The starting design is a nanobody (VHH) of 114 residues, modelled against the ribonuclease VapC from the Terrabacteria group.

Target sequence: MSLLADTSGVLVLLDADHALHHAARSLLEREVLIVPSSILGEVDYLANARLGAQTARAFLEDTVTGAYDFVQVELEDMRRALALMQQYRDAHIGFVDASIVALAERYRLRRILTLDSRHFSLFRPAGLGHLELLP

Starting design: DVQLQESGGGLVQAGGSLRLSCAASGSVSDFRFMGWWRQAPGKEREFVARISKLGATYLADSVKGRFTISIDSAENTLALQMNRLKPEDTAVYYCFAHNLEAYWGQGTQVTVSS

Predicted structure:
């Protein structure tokens, strides 16, 4: 019922010209999109740069009005993300990816909307086994 | 434990209207979102509409402009107003609610005759 998004997943949803756009949009007919606080700055920057200001504002509007389910990265999630970054440092795992895995663990969310299968396929989240990467 | 009970289904002629209701045993304000799915014979269950606890609504393209989803907090119910019904709207309609766990009603039959 729920998809936890990273930046690349959100951008596919926003970009009607992307090859995977329709596949990603069809998932939202069945799933609620969960937007972590850690991706907001990057989504806004890249959406403005690639898709235009109106699209970037529409994403934030959908988030604040509840069309997407906003989830705050808390300090405890940041501590867990740091541990994951250290555990996976050879894979060049950044904070945003690690924060998403930390939220997946805390909320028991296995399903991730992302194009970054290389990084997310490496994680073995506590209590979840493998993440399911979509589309 | 949460129980969801649908009501308001039935037989209606094409072009007609129905209003479905879903009563919840817990408070409807405690769910992150509530909504409706439907399943026609021989088809997969498909999304119809959802509403967030902040009041944002999302409807499937096939029902936009015809269906309206709402929450009545005073009655502790979720509603689906279905207008200009078509035979392809014939299905069992399920109420759902979600707050990290998903809860489903047992369904109510809607039949739209031509």
């Amino acid at each position: 019922m729920s998809l936890l998004a990273d930046t690349s997943g959100v951008l596919v949803l926003l970009d009607a010209d992307h090859a995977l756009h329709h596949a990603a949009r069809s998932l939202l007919e069945r799933e609620v999109l969960i937007v972590p606080s850690s991706i907001l700055g990057e989504v806004d920057y890249l959406a403005n740069a690639r898709l235009g200001a109106q699209t970037a504002r529409a994403f934030l509007e959908d988030t604040v009005t509840g069309a997407y389910d906003f989830v705050q990265v808390e300090l405890e999630d940041m501590r867990r993300a740091l541990a994951l970054m250290q555990q996976y440092r050879d894979a060049h795992i950044g904070f945003v990816d690690a924060s998403i895995v930390a939220l997946a663990e805390r909320y028991r969310l296995r399903r991730i909307l992302t194009l970054d299968s290389r990084h997310f396929s490496l994680f073995r989240p506590a209590g979840l086994g493998h993440l399911e990467l979509l589309p | 434990d949460v129980q969801l009970q649908e009501s308001g289904g039935g037989l209606v002629q094409a072009g007609g209207s129905l209003r479905l209701s879903c009563a919840a045993s817990g408070s409807v304000s405690d769910f992150r979102f509530m909504g409706w799915w439907r399943q026609a014979p021989g088809k997969e269950r498909e999304f119809v509409a959802r509403i967030s606890k902040l009041g944002a609504t999302y409807l499937a393209d096939s029902v936009k402009g015809r269906f309206t989803i709402s929450i009545d907090s005073a009655e502790n119910t979720l509603a689906l107003q279905m207008n200009r019904l078509k035979p392809e709207d014939t299905a069992v309609y399920y109420c759902f609610a979600h707050n990290l766990e998903a809860y489903w009603g047992q369904g109510t039959q809607v039949t739209v005759s031509s």

Both chains are numbered sequentially, without an antibody numbering scheme. In the binder's CDR1, R32 forms a salt bridge with target D69, and F33 rests on target V32. In CDR2, R50 and S52 hydrogen-bond to the target backbone, while L54 and A56 gather around target G66. In CDR3, H98 meets target M1 and L100 meets target Y107. Framework residues lie against target E29 and R30.

All structures and outcomes here come from computation, and none is measured in an experiment. Each variant is compared with the working design, the best one up to that point.

## Variant 1: L54→S

What happens when serine replaces this CDR2 leucine?

Prediction: The variant is less likely to bind, by the model. L54 lies against target T65 and G66, and with serine the model finds no reliable placement for the binder. The shorter, polar side chain probably cannot cover that surface as leucine does. The starting design remains the working design.

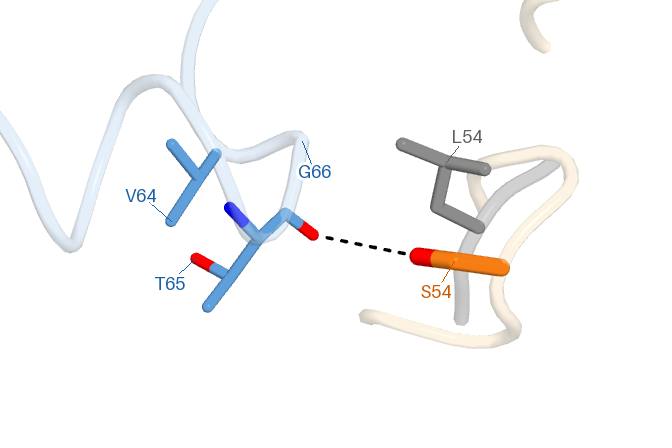
L54→S beside target V64, T65 and G66, with the old side chain in gray, the new one in orange and target residues in blue. Here and below, any dashes link polar atoms that lie close in one sampled model; a bond that most other predictions lack is treated as absent in the text.

## Variant 2: H98→W

How does tryptophan compare with histidine at this CDR3 position?

Prediction: The replacement is predicted to improve binding. Histidine touches only target M1, whereas tryptophan also reaches S2, V32 and I34. Its broad ring plausibly suits the nonpolar valine and isoleucine. Elsewhere, binder A56 gains contact with target A67, and binder W104 with target M1. W98 enters the working design.

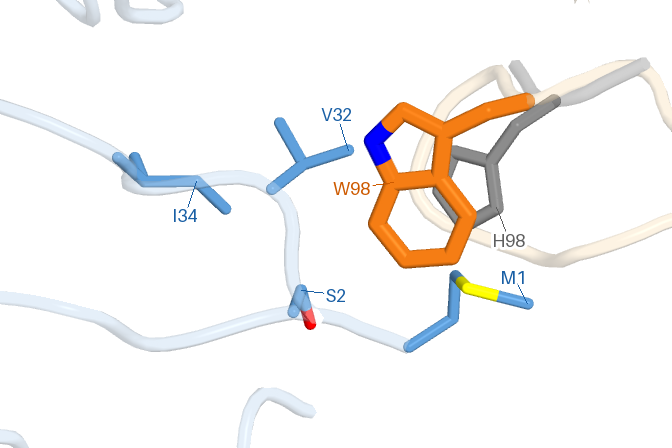
H98→W with target M1, S2, V32 and I34.

## Variant 3: W98→D

What does aspartate do at the same position?

Prediction: The calculation strongly disfavors it. With tryptophan no longer spanning target M1, S2, V32 and I34, the binder has no convincing modelled position. A likely reason is that aspartate offers little nonpolar surface and brings a charge that is costly to bury. W98 stays.

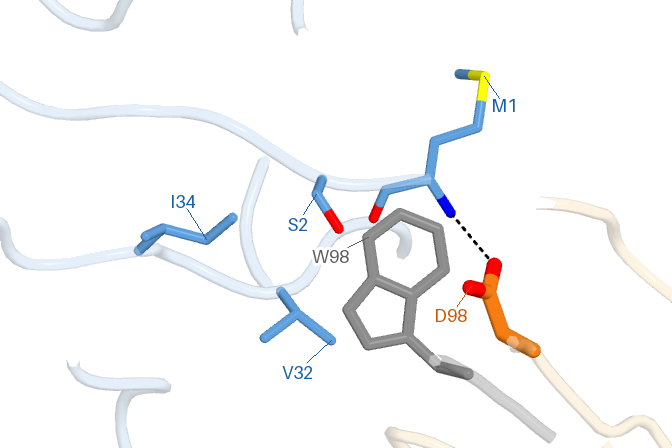
W98→D beside target M1, S2, V32 and I34.

## Variant 4: L100→F

What follows from exchanging this CDR3 leucine for phenylalanine?

Prediction: Predicted binding is much stronger. Leucine reaches only target Y107, while phenylalanine settles against V71, Y107 and L109. The larger, flat ring appears to fill this hydrophobic patch more completely. Binder R32 also gains a hydrogen bond to the backbone of target F70, so part of the benefit may arise in CDR1. F100 is carried forward alongside W98.

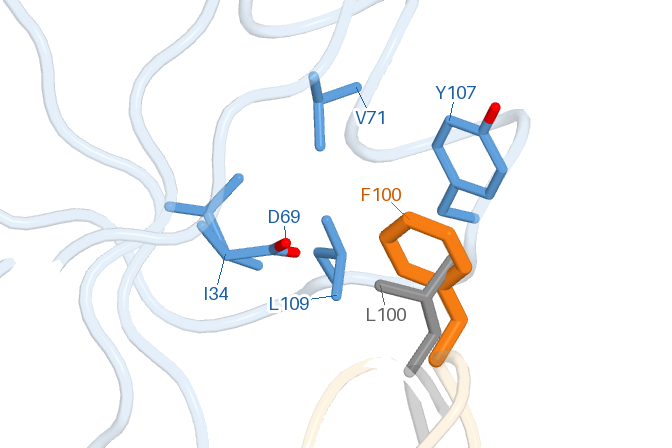
L100→F among target I34, D69, V71, Y107 and L109.

## Variant 5: W98→N

How does asparagine fare in place of the CDR3 tryptophan?

Prediction: It is predicted to impair binding. In the working design, W98 presses against target S2 and I34, but asparagine only grazes M1 and S2. Binder F100 picks up target I34, and binder F33 loses target D69. Since asparagine is uncharged, the result suggests that losing the large ring carries a cost of its own. W98 is retained.

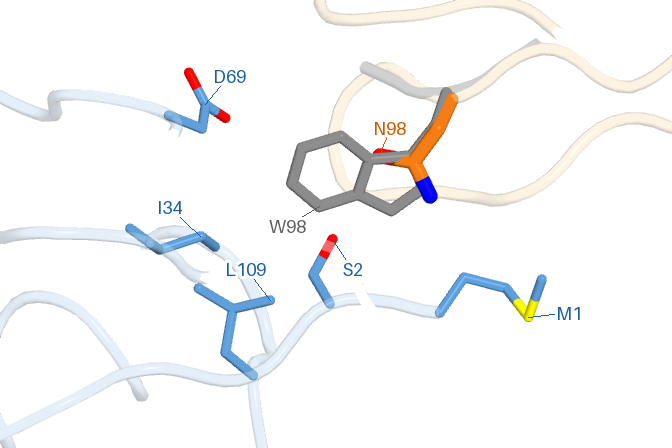
W98→N with target M1, S2, I34, D69 and L109.

## Variant 6: F96→S

What is the effect of serine in place of phenylalanine at the base of CDR3?

Prediction: The replacement is predicted to be neutral. F96 touches target M1, and serine makes no lasting contact with the target. That contact therefore seems to contribute little: an aromatic residue can sit at an interface without carrying it. The working design keeps F96.

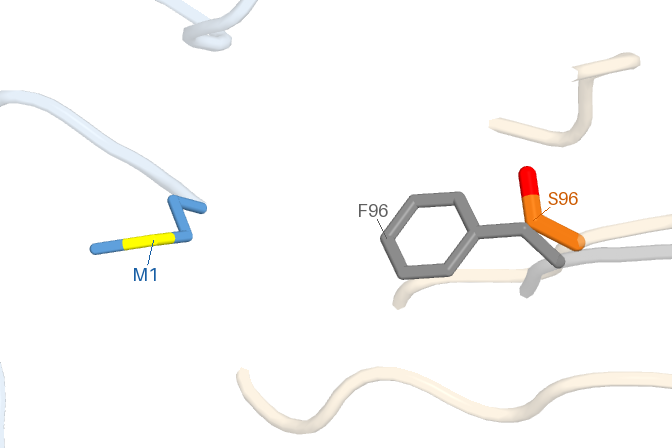
F96→S near target M1.

## Variant 7: S52→Y

How does the design respond to tyrosine at this CDR2 serine?

Prediction: By the model, it is far less likely to bind. Serine sits against target G66 and hydrogen-bonds to its backbone. Tyrosine touches target V32, G66 and A67 but gives up that bond. Binder Y58 also trades target E29 for A67, and binder W98 loses target I34. The bulky ring probably disturbs a close fit, despite touching more of the target. S52 stays.

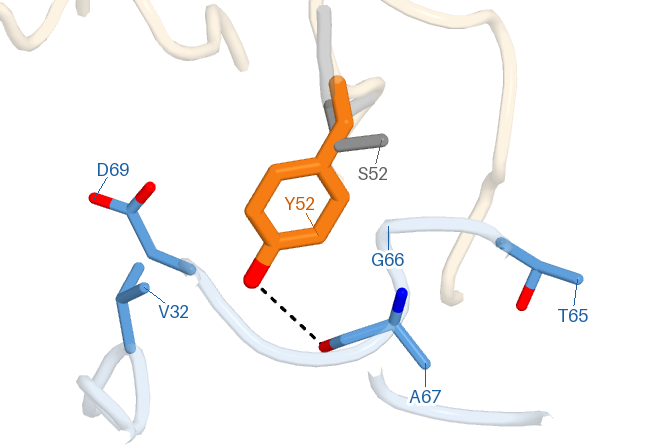
S52→Y with target V32, T65, G66, A67 and D69.

## Variant 8: F100→D

What if aspartate takes this position in CDR3?

Prediction: The change is predicted to be highly deleterious. Phenylalanine covers target V71, Y107 and L109, and with aspartate the model cannot place the binder with confidence. A short, charged side chain is presumably a poor match for these largely nonpolar neighbours. F100 is kept.

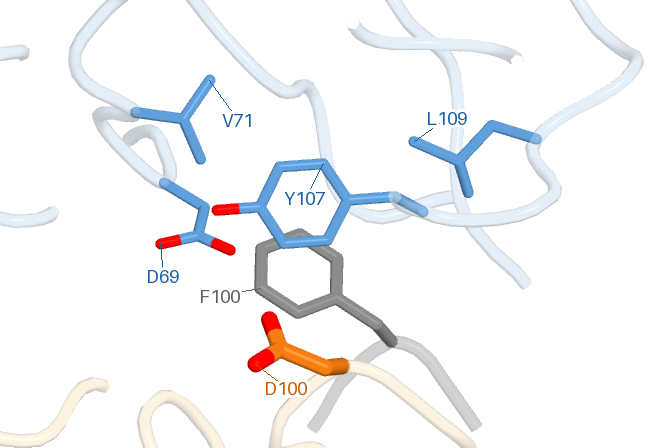
F100→D beside target D69, V71, Y107 and L109.

## Variant 9: R50→S

What comes of replacing the CDR2 arginine with serine?

Prediction: Predicted binding is much weaker. R50 hydrogen-bonds to the backbone of target L28 and leans on target V32. The variant yields no dependable complex, so its contacts are unknown, but serine is probably too short to do either job. The working design retains R50.

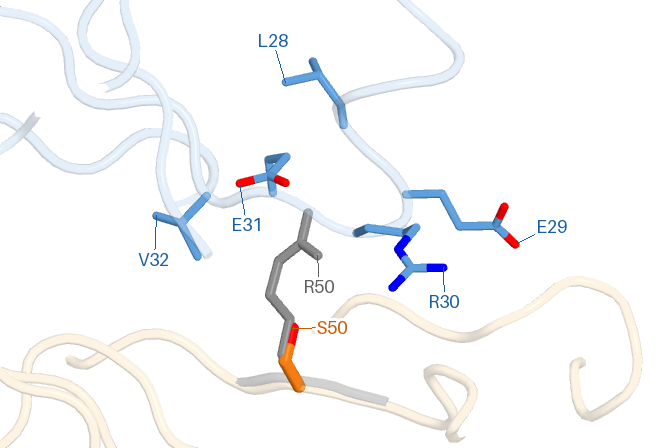
R50→S, with the variant laid onto the earlier design's pose, beside target L28, E29, R30, E31 and V32.

## Variant 10: L54→S

How does this CDR2 replacement fare now that W98 and F100 are present?

Prediction: It is again disfavored by the calculation. This time serine has a modelled contact, a hydrogen bond to the backbone of target T65, in place of leucine's packing against T65 and G66. Binder S52 loses its packing against target G66, while binder Y58 gains target L28. The new bond apparently does not repay the lost surface contact. L54 stays.

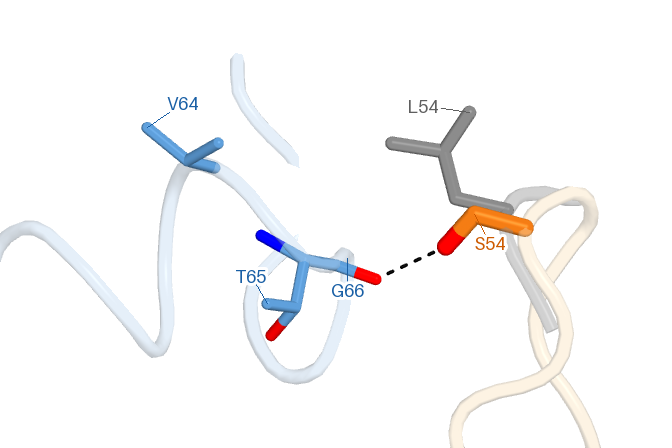
L54→S with target V64, T65 and G66.

## Variant 11: R50→W

What does tryptophan do in place of the CDR2 arginine?

Prediction: It is predicted to impair binding severely. Arginine's bond to the backbone of target L28 and its contact with target V32 give way to an uncertain placement of the whole binder. Since both a small and a large substitute fare badly, the site seems to depend on arginine's flexible reach and hydrogen-bonding tip. R50 remains.

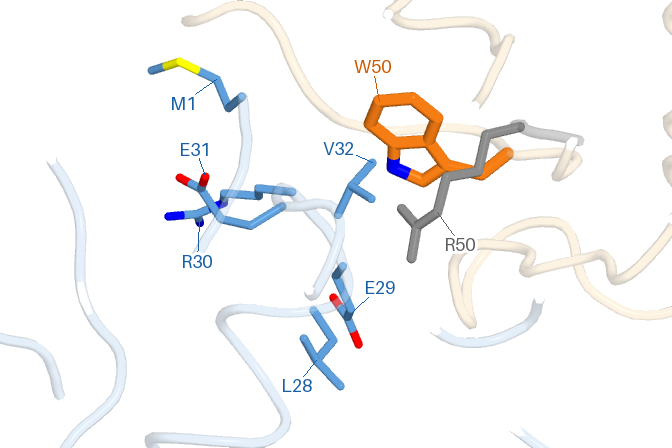
R50→W among target M1, L28, E29, R30, E31 and V32.

## Variant 12: R32→K

How does lysine compare with arginine in CDR1?

Prediction: Predicted binding is weaker. Lysine preserves both the packing and the salt bridge with target D69, but lacks arginine's hydrogen bond to the backbone of target F70. Binder F100 gains contact with target I34. Arginine's branched tip can engage an acid and a backbone carbonyl together, which may be why positive charge alone falls short. R32 is kept.

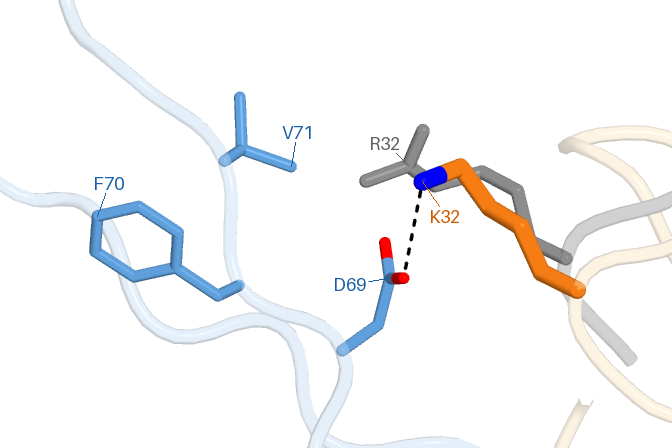
R32→K beside target D69, F70 and V71.

## Variant 13: A102→D

What happens when this CDR3 alanine becomes aspartate?

Prediction: The replacement is predicted to be beneficial. Alanine has no consistent contact with the target, whereas aspartate rests against target M1 and hydrogen-bonds to its backbone. Binder W98 also gains target V32 and D69, and binder F100 gains target I34. A carboxylate is a good hydrogen-bond acceptor, and fastening it to the start of the target chain may help seat both rings. D102 joins the working design.

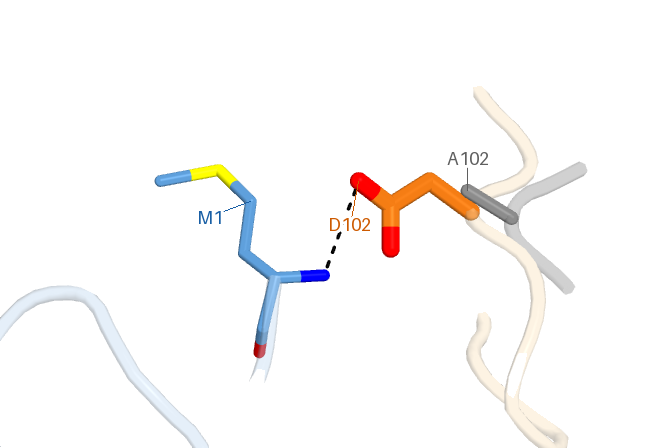
A102→D next to target M1.

## Variant 14: F100→L

With D102 in place, what does returning to the original CDR3 leucine do?

Prediction: The model makes this variant much less likely to bind. Phenylalanine now spans target I34, V71, Y107 and L109, of which leucine keeps only Y107. A new hydrogen bond from binder W98 to target S2 does not compensate. Both side chains are hydrophobic, so the ring's size and shape probably make the difference. F100 stays.

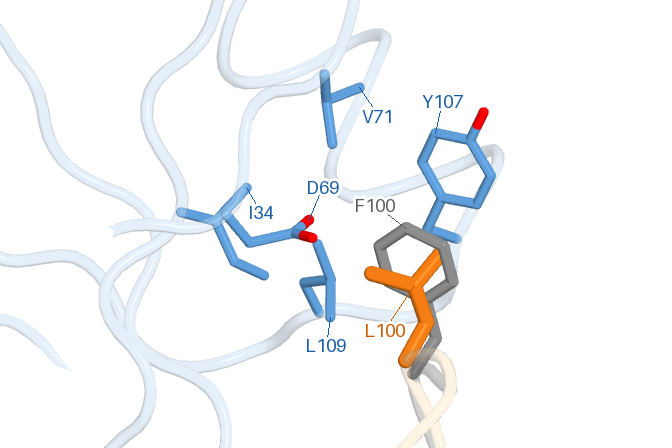
F100→L with target I34, D69, V71, Y107 and L109.

## Variant 15: S52→T

What is the effect of threonine, which adds a methyl group to this CDR2 serine?

Prediction: It is disfavored by the calculation. Threonine keeps both the packing and the backbone hydrogen bond at target G66, so its own contacts do not explain the result. Farther away, binder F33 and W98 lose target D69, and W98 exchanges target V32 for L109. Binder R50 and F96 gain target V32 and M1, respectively. The extra bulk may shift the binder, a reading that also fits tyrosine. S52 is retained.

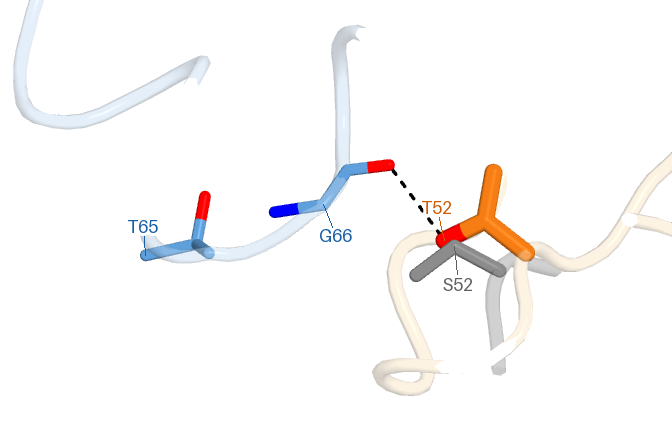
S52→T beside target T65 and G66.

## Variant 16: R32→K

How does lysine in CDR1 fare in the design carrying D102?

Prediction: Here it is predicted to be strongly deleterious. As before, the packing and salt bridge with target D69 survive, and the hydrogen bond to the backbone of target F70 disappears. This supports a role for that bond, though the contacts do not show why the penalty is larger now. R32 remains.

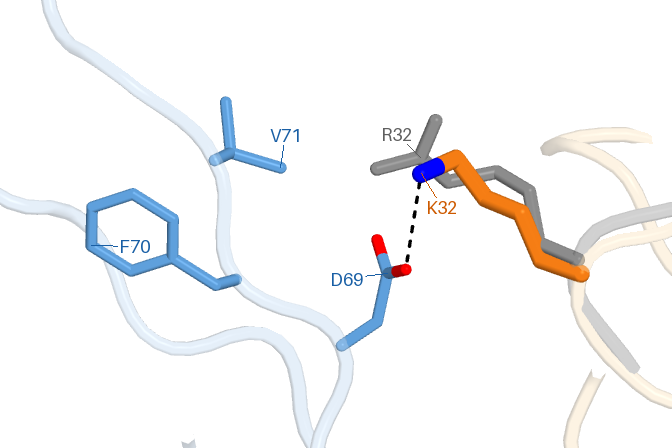
R32→K with target D69, F70 and V71.

## Variant 17: A56→L

What follows when leucine replaces this CDR2 alanine?

Prediction: Predicted binding is far weaker. Alanine fits against target G66 and A67, and leucine extends that contact to T65. However, binder S52 loses both its hydrogen bond and its packing at target G66. The larger side chain probably props the loop away from the target backbone. A56 is kept.

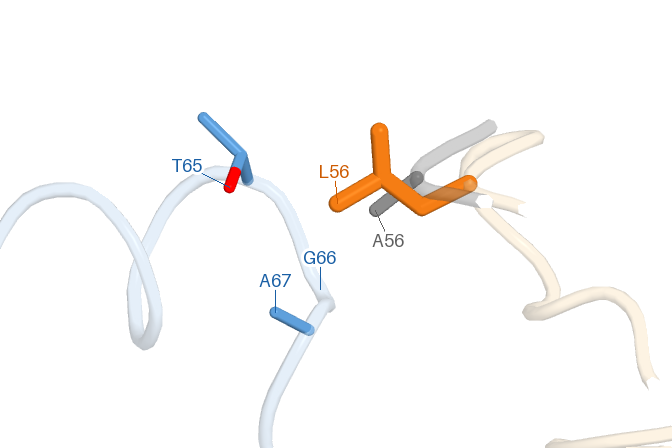
A56→L beside target T65, G66 and A67.

## The resulting design

The best design overall is H98→W/L100→F/A102→D. Its predicted binding is much stronger than that of the starting design, and its interface is modelled with confidence.

Final sequence: DVQLQESGGGLVQAGGSLRLSCAASGSVSDFRFMGWWRQAPGKEREFVARISKLGATYLADSVKGRFTISIDSAENTLALQMNRLKPEDTAVYYCFAWNFEDYWGQGTQVTVSS

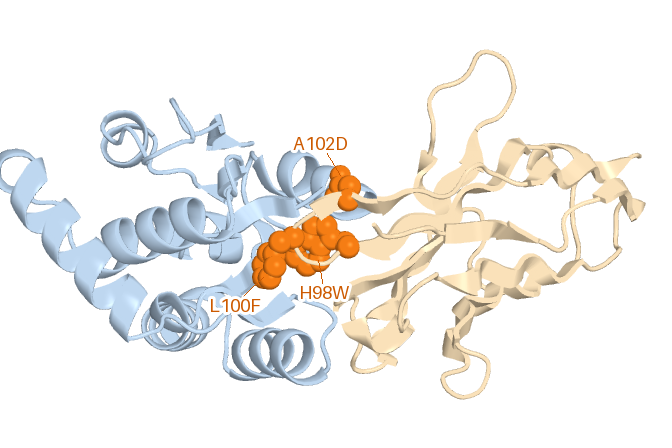
The whole final complex, with the target in pale blue, the binder in pale orange and the side chains of H98→W/L100→F/A102→D as orange spheres.

## What this target wants from a binder

The predictions favor large aromatic side chains in CDR3, over the target's hydrophobic patch. Binder W98 covers target S2, V32, I34 and D69, and binder F100 covers target I34, V71, Y107 and L109. Every smaller residue tried at either position is disfavored, aspartate strongly so. Yet aspartate is favored at binder position 102, where it finds a hydrogen-bond partner in the backbone of target M1. Binder position 96 tolerates the loss of its ring.

They also favor arginine at binder positions 32 and 50, apparently for its ability to reach the target backbone. In the final complex, R32 pairs with target D69 while bonding to F70, and R50 bonds to target L28 and E29. By the model, lysine at 32 and serine or tryptophan at 50 are best avoided.

Around target T65, G66 and A67, the calculation prefers a close-fitting CDR2: serine at 52 for the backbone hydrogen bond, leucine at 54 for nonpolar cover, and a small alanine at 56. It disfavors serine at 54 and added bulk at 52 or 56, even when the larger side chain touches more of the target.